The starting design was an antibody Fv that sat against a largely helical face of bacterial phosphoribosyl-AMP cyclohydrolase, using loops from both its heavy chain (HC) and its light chain (LC).

Target: MSFIDQLKFNADGLIPAIVQEQATGRVLMMAWMNRASLEKTVETGKTWFWSRSRQKFWMKGESSGHVQVIKDLAFDCDGDTLLIQVEQTGAACHEGYQSCFFRSVGAGGDEPKVTEPRLEDPDAIYGKKS

Starting design: VH: QVQLQESGPGLVKPSETLSLTCTVSGFSVSKYDNHWVRQAPGKGLEWLGVIAVGGNTFYNTPFTSRLTISVDTSKNQFSLKLSSVTAADTAVYYCARSESLSFDHWGQGTLVTVSS VL: EIVLTQSPDFQSVTPKEKVTITCRASQSVDFFLHWYQQKPDQSPKLLIKHANKLESGIPSRFSGSGSGTDFTLTINSLEAEDAATYYCQQSYEEPWTFGQGTKLEIK

Modelled complex:
Amino acid sequence: MSFIDQLKFNADGLIPAIVQEQATGRVLMMAWMNRASLEKTVETGKTWFWSRSRQKFWMKGESSGHVQVIKDLAFDCDGDTLLIQVEQTGAACHEGYQSCFFRSVGAGGDEPKVTEPRLEDPDAIYGKKS
Amino acid sequence: QVQLQESGPGLVKPSETLSLTCTVSGFSVSKYDNHWVRQAPGKGLEWLGVIAVGGNTFYNTPFTSRLTISVDTSKNQFSLKLSSVTAADTAVYYCARSESLSFDHWGQGTLVTVSS
Amino acid sequence: EIVLTQSPDFQSVTPKEKVTITCRASQSVDFFLHWYQQKPDQSPKLLIKHANKLESGIPSRFSGSGSGTDFTLTINSLEAEDAATYYCQQSYEEPWTFGQGTKLEIK
């Protein structure tokens, strides 16, 4: 019996996956998995997601080399959310930040502020000419 | 114990709809991706399509206009309908479950002959 | 779509010999390549998953190797019961596809 049998995928066949850097505890990103992408994740030891917009699988870092090597995989008490601790190569965010959660509005919902430095130029990561 | 069993008519007339049901036991049909695969007499295996957890489907390119795969969670079944059949659709039809991206369990197969 | 080409199409083999069947993919499938055995009038049976992982209950004389585009199924000491048709299958992307099959017969 696979642990996947205990999970509750939503009506679109998806489960959210929260990705956390194991060494720091920093939440890096959240993305969606279907059963097949979760199976790819377990089998490869690297995060594979399902792109709702492209309707295809993608491995984090496949293009950039910024892969996420799995160090632990857990699910919440209801079985409807994954927590994945990773060792992250490079920036997790396509914008070049360590985390995709680089904008904060404070407890009161204030104007968004960038709260950490950009680690890498997105154009250098993805080969864009400007 | 995981089991899958195909059922449906063994003879279908040309231009009509081939309709098959797979009854599963030992697992919930809603918790796994479930597939249809066929094999023409003396030929190889041909993947037809999948109904994934959550009900989304993907059909092999030649069948996108003719194939429907559906699930009935209350009966623990999933089904195939292939419209506008011809003699080329004569085959053994298998239902199968995928686990770890491979087919770990198969039904016994049912021969469907398309003939006048 | 990804085409899988097996070699040979057919082989007549002697018991106790080593048998090698190959599967070539038209583009990389990483290690998402699986092998099945099908005996006459039977359903396929999973032998090897993810190129080299032996399925539970399958004899250790079966092994798999390869990654990317070139894969091999090996039977190290053929037994009479291994006479069957063997298929490779990829699950790297939809549509999933099978090789055309390799039929093994016992001399």
């Amino acid at each position: 019996m696979s642990f996947i049998d205990q999970l509750k995928f939503n009506a679109d066949g998806l489960i959210p996956a929260i990705v956390q850097e194991q060494a720091t505890g920093r939440v890096l990103m959240m993305a969606w998995m279907n059963r097949a992408s979760l199976e790819k994740t377990v089998e490869t030891g690297k995060t594979w997601f399902w792109s709702r917009s492209r309707q295809k699988f993608w491995m984090k870092g496949e293009s950039s080399g910024h892969v996420q090597v799995i160090k632990d995989l857990a699910f919440d008490c209801d079985g409807d959310t994954l927590l994945i601790q990773v060792e992250q190569t490079g920036a997790a965010c396509h914008e070049g930040y360590q985390s995709c959660f680089f904008r904060s509005v404070g407890a009161g919902g204030d104007e968004p502020k960038v709260t950490e430095p950009r680690l890498e130029d997105p154009d250098a990561i993805y080969g864009k000419k400007s | 114990q995981v089991q899958l069993q195909e059922s449906g008519p063994g003879l279908v007339k040309p231009s009509e709809t081939l309709s098959l049901t797979c009854t599963v036991s030992g697992f919930s049909v809603s918790k796994y991706d479930n597939h249809w695969v066929r094999q023409a007499p003396g030929k190889g295996l041909e993947w037809l399509g999948v109904i994934a957890v959550g009900g989304n489907t993907f059909y092999n390119t030649p069948f996108t206009s003719r194939l429907t795969i559906s699930v009935d969670t209350s009966k623990n079944q999933f089904s195939l309908k292939l419209s506008s059949v011809t003699a080329a659709d004569t085959a053994v039809y298998y239902c199968a479950r995928s686990e770890s991206l491979s087919f770990d369990h198969w039904g016994q197969g049912t021969l469907v002959t398309v003939s006048s | 779509e990804i085409v899988l080409t097996q070699s040979p199409d057919f082989q007549s083999v002697t018991p106790k010999e080593k048998v090698t069947i190959t599967c070539r993919a038209s583009q990389s499938v990483d290690f998402f390549l699986h092998w099945y055995q099908q005996k006459p009038d039977q359903s396929p049976k999973l032998l090897i998953k993810h190129a080299n992982k032996l399925e539970s209950g399958i004899p250790s004389r079966f092994s798999g190797s390869g990654s990317g585009t070139d894969f091999t199924l090996t039977i190290n000491s053929l037994e009479a019961e291994d006479a069957a048709t063997y298929y490779c299958q990829q699950s790297y992307e939809e549509p999933w596809t099978f090789g055309q099959g390799t039929k093994l017969e016992i001399k």

Nothing was measured; all structures and effects on binding were predicted by a model. Binder residues are marked HC or LC and numbered sequentially along each chain, and unmarked residues belong to the target.

HC Tyr32 and HC Val53 lay against Arg35, which formed a salt bridge with HC Glu99, while HC Leu101 rested on Ala36, Glu39 and Lys40. The light chain covered Lys40, Glu43 and Thr44. Each mutation was made in the template, the best design up to that point.

The first trial, HC F58Q, replaced a CDR-H2 phenylalanine that had no persistent contact with the target. The mutation was predicted to destabilize the complex and was discarded. The variant could not be placed reliably, and no lost contact explained the result.

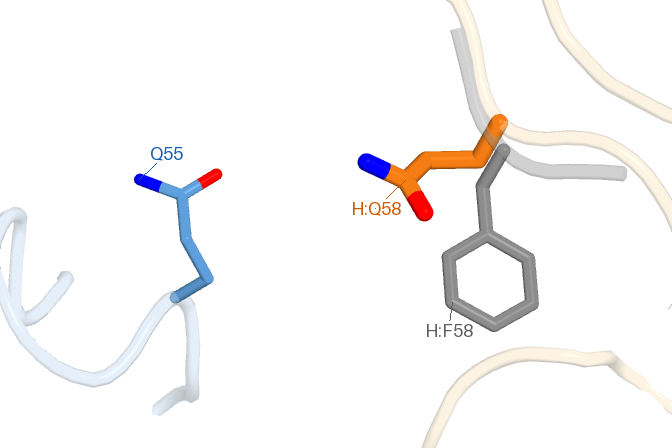
HC F58Q near Gln55, with the old side chain in gray, the new one in orange and target residues in blue. Dashes in these pictures mark polar contacts in a single prediction; only those that persist from model to model count as bonds in the text.

HC K31D reversed the charge of a CDR-H1 lysine that hydrogen-bonded to the backbone of Leu7 and, through its own backbone, to Arg35. Predicted binding dropped, so the lysine stayed. No dependable pose emerged, but aspartate is short and cannot donate a hydrogen bond to a backbone carbonyl, and nearby Asp5 may have repelled it.

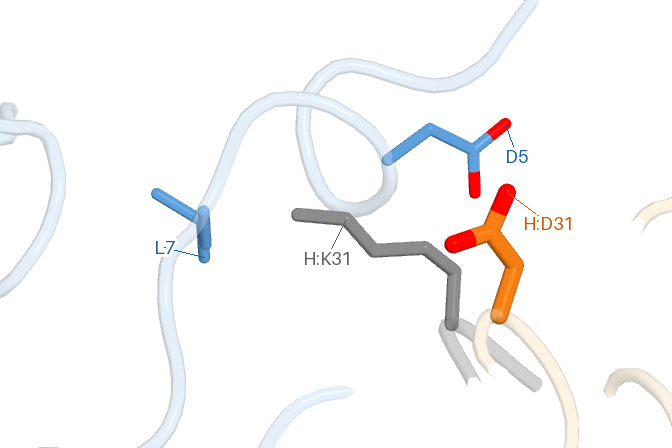
HC K31D with Asp5 and Leu7.

LC F31Q put an amide in place of a CDR-L1 ring that lay against Glu43 and Thr44. The computed verdict was beneficial, and the variant became the template. LC Gln31 both touched Glu43 and hydrogen-bonded to it, probably suiting a carboxylate better than the nonpolar ring had. Elsewhere, LC Phe32 gained contact with Glu43, and HC Lys31 shifted its hydrogen bond from the backbone of Leu7 to that of Asp5.

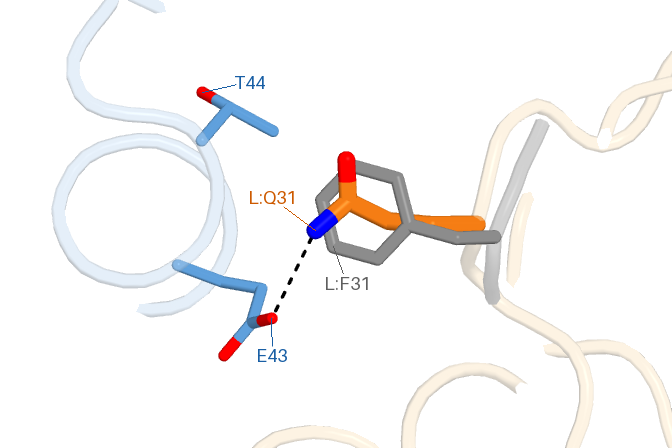
LC F31Q with Glu43 and Thr44.

In CDR-L3, LC Y92F removed the hydroxyl from a tyrosine that hydrogen-bonded to Glu62 and, by its backbone, to Lys40. The variant was predicted to bind about as strongly as the template and was not adopted. The bond to Lys40 survived while that to Glu62 disappeared, suggesting that the hydroxyl contributed little.

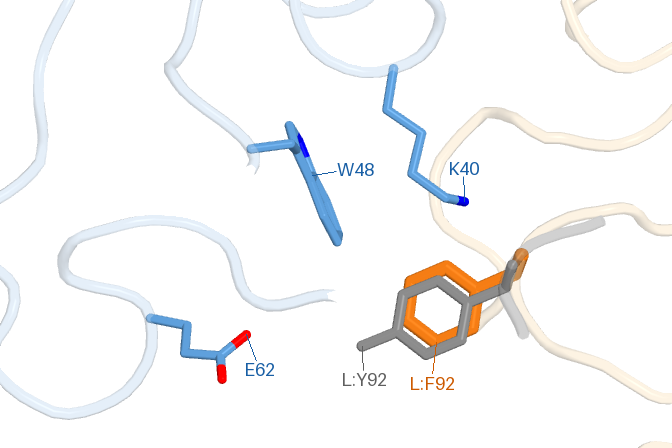
LC Y92F with Lys40, Trp48 and Glu62.

LC K53H altered the CDR-L2 lysine that formed a salt bridge with Glu43. With this mutation, modelled binding was reduced, and the template stood. Histidine only grazed Glu43; being shorter and mostly uncharged at neutral pH, it presumably could not sustain the ion pair.

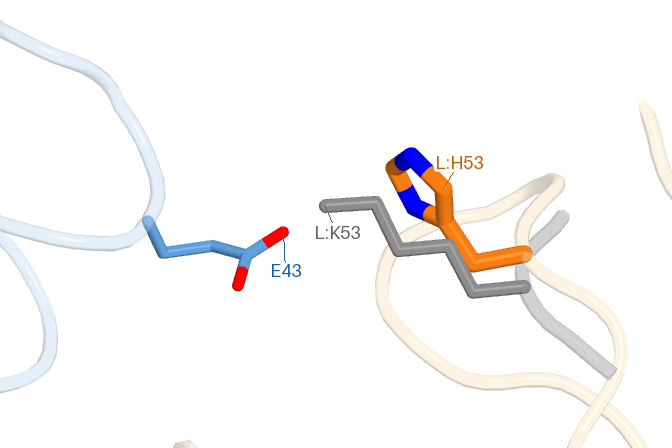
LC K53H with Glu43.

The next trial, HC D33S, changed a CDR-H1 aspartate in marginal contact with Arg35 and Ala36. It was predicted to destabilize the complex severely and was rejected. The variant had no well-defined binding mode, and such faint contacts did not account for so large a loss. The carboxylate may have complemented the charge of Arg35 or helped to organize the loops.

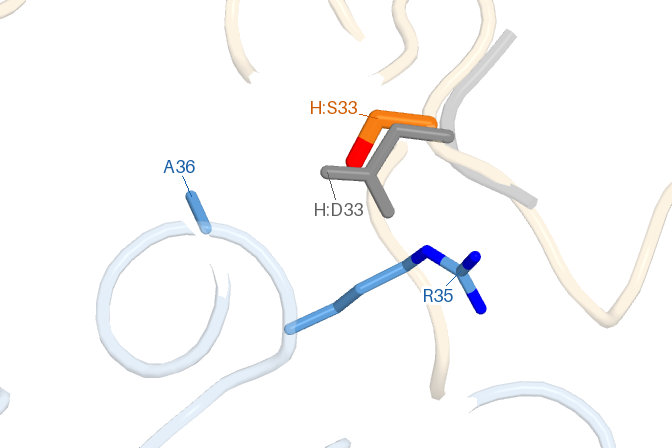
HC D33S with Arg35 and Ala36.

LC F32K substituted lysine for a CDR-L1 ring nestled among Lys40, Glu43, Thr44 and Trp48. Computed binding fell sharply, and the phenylalanine was kept. The variant's position on the target was uncertain, but it had probably lost a broad packing surface while bringing a positive charge close to Lys40.

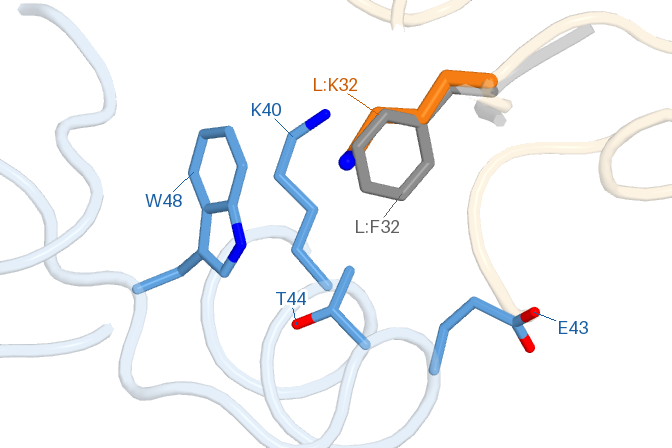
LC F32K laid onto the template's pose, with Lys40, Glu43, Thr44 and Trp48.

LC D30Y enlarged a CDR-L1 residue that only brushed Trp48. The prediction judged it inconsequential, and it was set aside. The tyrosine lay against Trp48 and Glu62 and hydrogen-bonded to the latter, but LC Gln31 lost its contacts with Glu43, so gains and losses may have cancelled.

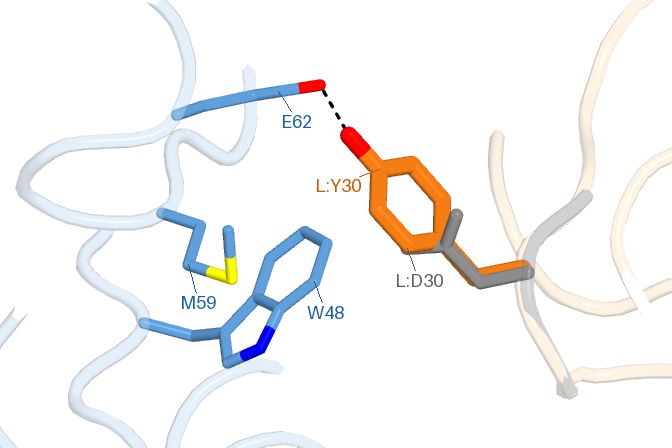
LC D30Y with Trp48, Met59 and Glu62.

LC E94Y replaced a CDR-L3 glutamate that had no steady partner on the target. The variant was predicted to bind far more strongly than the template and took its place. LC Tyr94 packed against Trp50 and Phe57, HC Phe58 now met Trp50 as well, and HC Leu101 gained a backbone hydrogen bond to Glu39. Covering this aromatic patch on the target's strands probably drove the improvement. It came even though LC Gln31 and LC Phe32 ceased to pack against Glu43 and LC Asp30 drew near the like charge of Glu62.

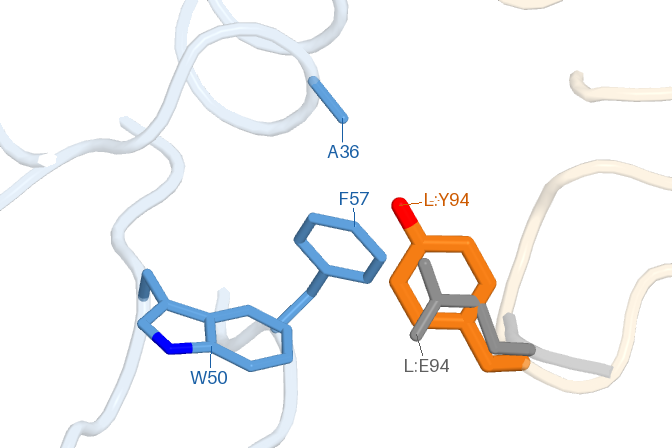
LC E94Y with Ala36, Trp50 and Phe57.

LC Y92F was then tried in the new template, where the tyrosine leaned on Trp48 besides bonding to Lys40 and Glu62. Expected binding was maintained, and the template did not change. Phenylalanine preserved the Trp48 packing and the backbone bond to Lys40, so the hydroxyl again appeared dispensable. LC Asp30 also no longer sat close to Glu62.

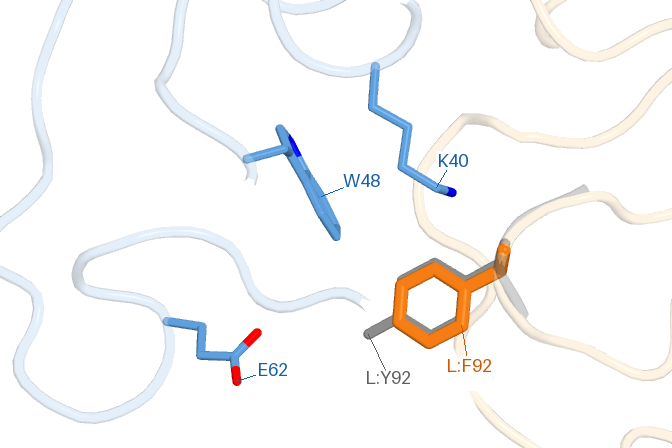
LC Y92F beside Lys40, Trp48 and Glu62.

HC N56Q lengthened a CDR-H2 side chain that hydrogen-bonded to the backbone of Asp12. It left the predicted stability of the complex about the same and was not retained. Glutamine rested against Asp12 without that bond, which was therefore probably minor or offset by the packing.

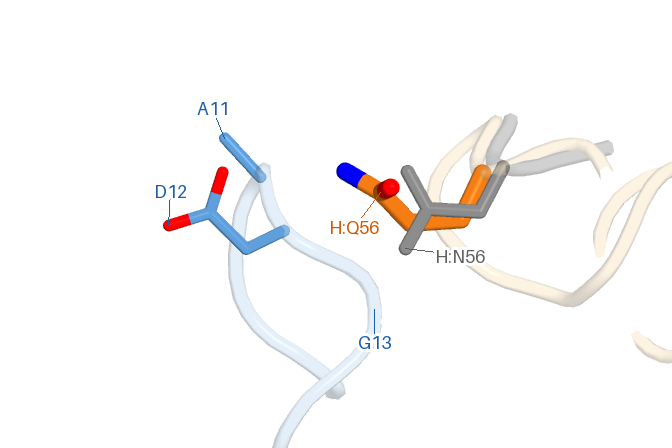
HC N56Q with Ala11, Asp12 and Gly13.

HC F58L exchanged the ring now touching Trp50 for an aliphatic side chain. Modelled binding stayed level, and the template kept its phenylalanine. Leucine also reached Trp50, while HC Asn56 switched its hydrogen bond from the Asp12 backbone to Gln55. The position seemed to need hydrophobic bulk more than aromaticity, although glutamine had been tried only before the Trp50 contact formed.

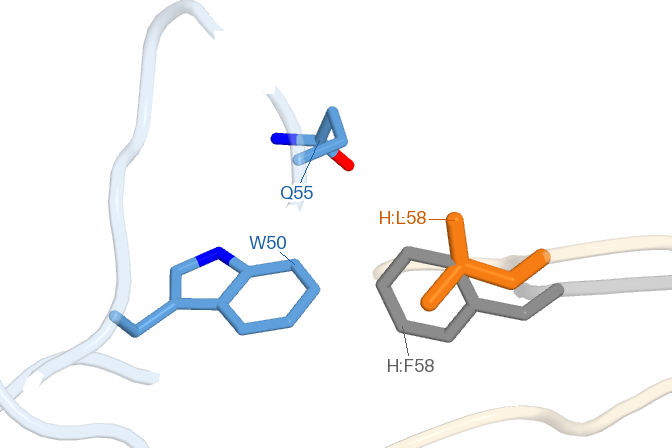
HC F58L with Trp50 and Gln55.

LC N52S shortened a CDR-L2 residue with no lasting target contact. The computed effect was negligible, and the mutation was not carried forward. Serine did not engage the target either, as befitted a position outside the interface.

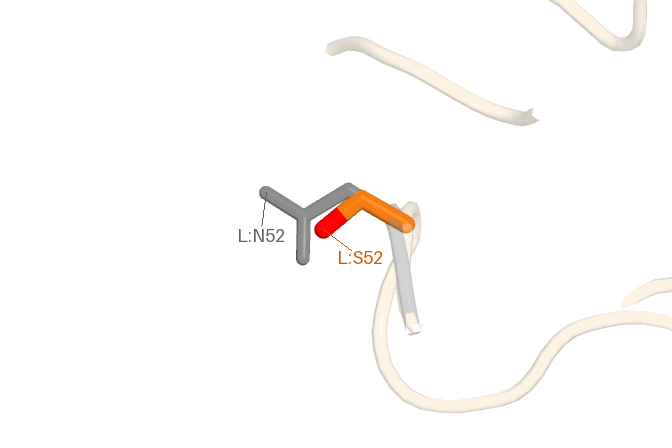
LC N52S, with no target residue close enough to be drawn.

LC Y92K placed a positive charge where tyrosine contacted Lys40, Trp48 and Glu62. Predicted affinity roughly matched that of the template, which was retained. Lysine kept the backbone bond to Lys40, lay along Trp48 and formed a salt bridge with Glu62. The cost of stripping water from the two charges may have absorbed any benefit of pairing them.

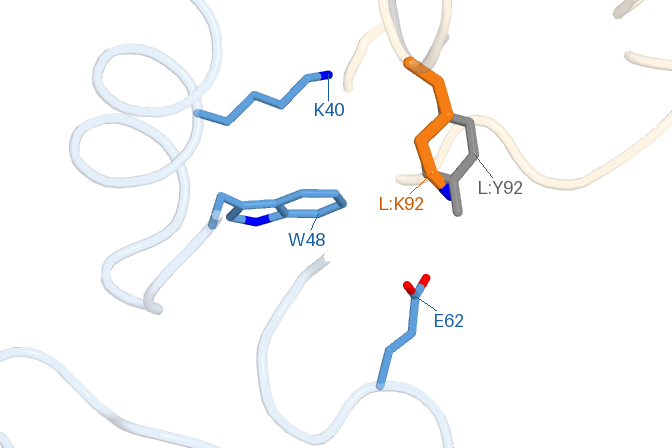
LC Y92K with Lys40, Trp48 and Glu62.

LC D30Y was tried again, with the aspartate now close to the negative charge of Glu62. Binding was predicted to be maintained, and the aspartate remained. Tyrosine once more packed against Trp48 and Glu62 and hydrogen-bonded to the latter, this time with no loss elsewhere. The contacts did not explain the lack of gain, and cancellation became a less convincing account of the earlier trial.

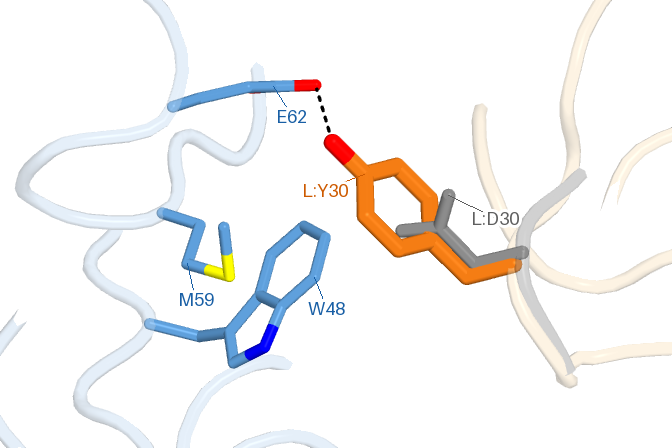
LC D30Y beside Trp48, Met59 and Glu62.

The best design overall was LC F31Q + LC E94Y, which was predicted to bind far better than the starting design and had a confidently modelled interface.

Final design: VH: QVQLQESGPGLVKPSETLSLTCTVSGFSVSKYDNHWVRQAPGKGLEWLGVIAVGGNTFYNTPFTSRLTISVDTSKNQFSLKLSSVTAADTAVYYCARSESLSFDHWGQGTLVTVSS VL: EIVLTQSPDFQSVTPKEKVTITCRASQSVDQFLHWYQQKPDQSPKLLIKHANKLESGIPSRFSGSGSGTDFTLTINSLEAEDAATYYCQQSYEYPWTFGQGTKLEIK

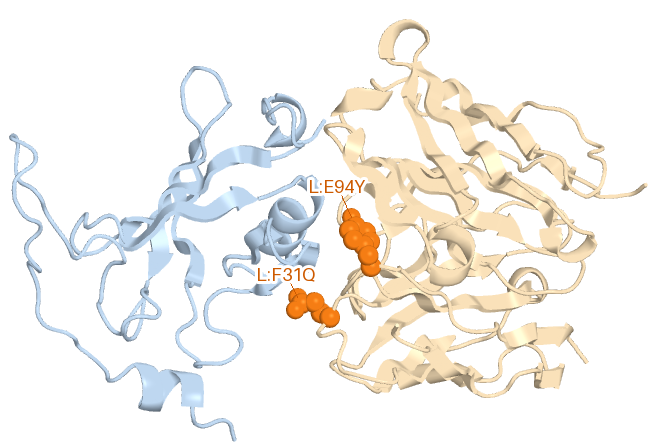
The whole final complex, with the target in pale blue, the binder in pale orange and the side chains of LC F31Q + LC E94Y as orange spheres.

Taken together, the predictions favored a binder that held the helix from Arg35 to Thr44 and also covered Trp50 and Phe57. That meant an aromatic side chain at LC 94, a hydrophobic one at HC 58, and phenylalanine at LC 32 against Lys40, Thr44 and Trp48. Near Glu43, lysine was preferred to histidine at LC 53 and glutamine to phenylalanine at LC 31, although the glutamine's hydrogen bond did not persist in the final interface. Near Asp5 and Arg35, HC Lys31 and HC Asp33 were favored. HC Tyr32, HC Val53 and HC Leu101 packed against the target in both the starting and final designs but were never varied.

The predictions disfavored lysine at LC 32 and serine at HC 33 most strongly, followed by an acid at HC 31, glutamine at HC 58 and loss of the LC 53 salt bridge. The substitutions tried at LC 30, LC 52, LC 92 and HC 56 were tolerated, but new contacts with Glu62 brought no predicted gain.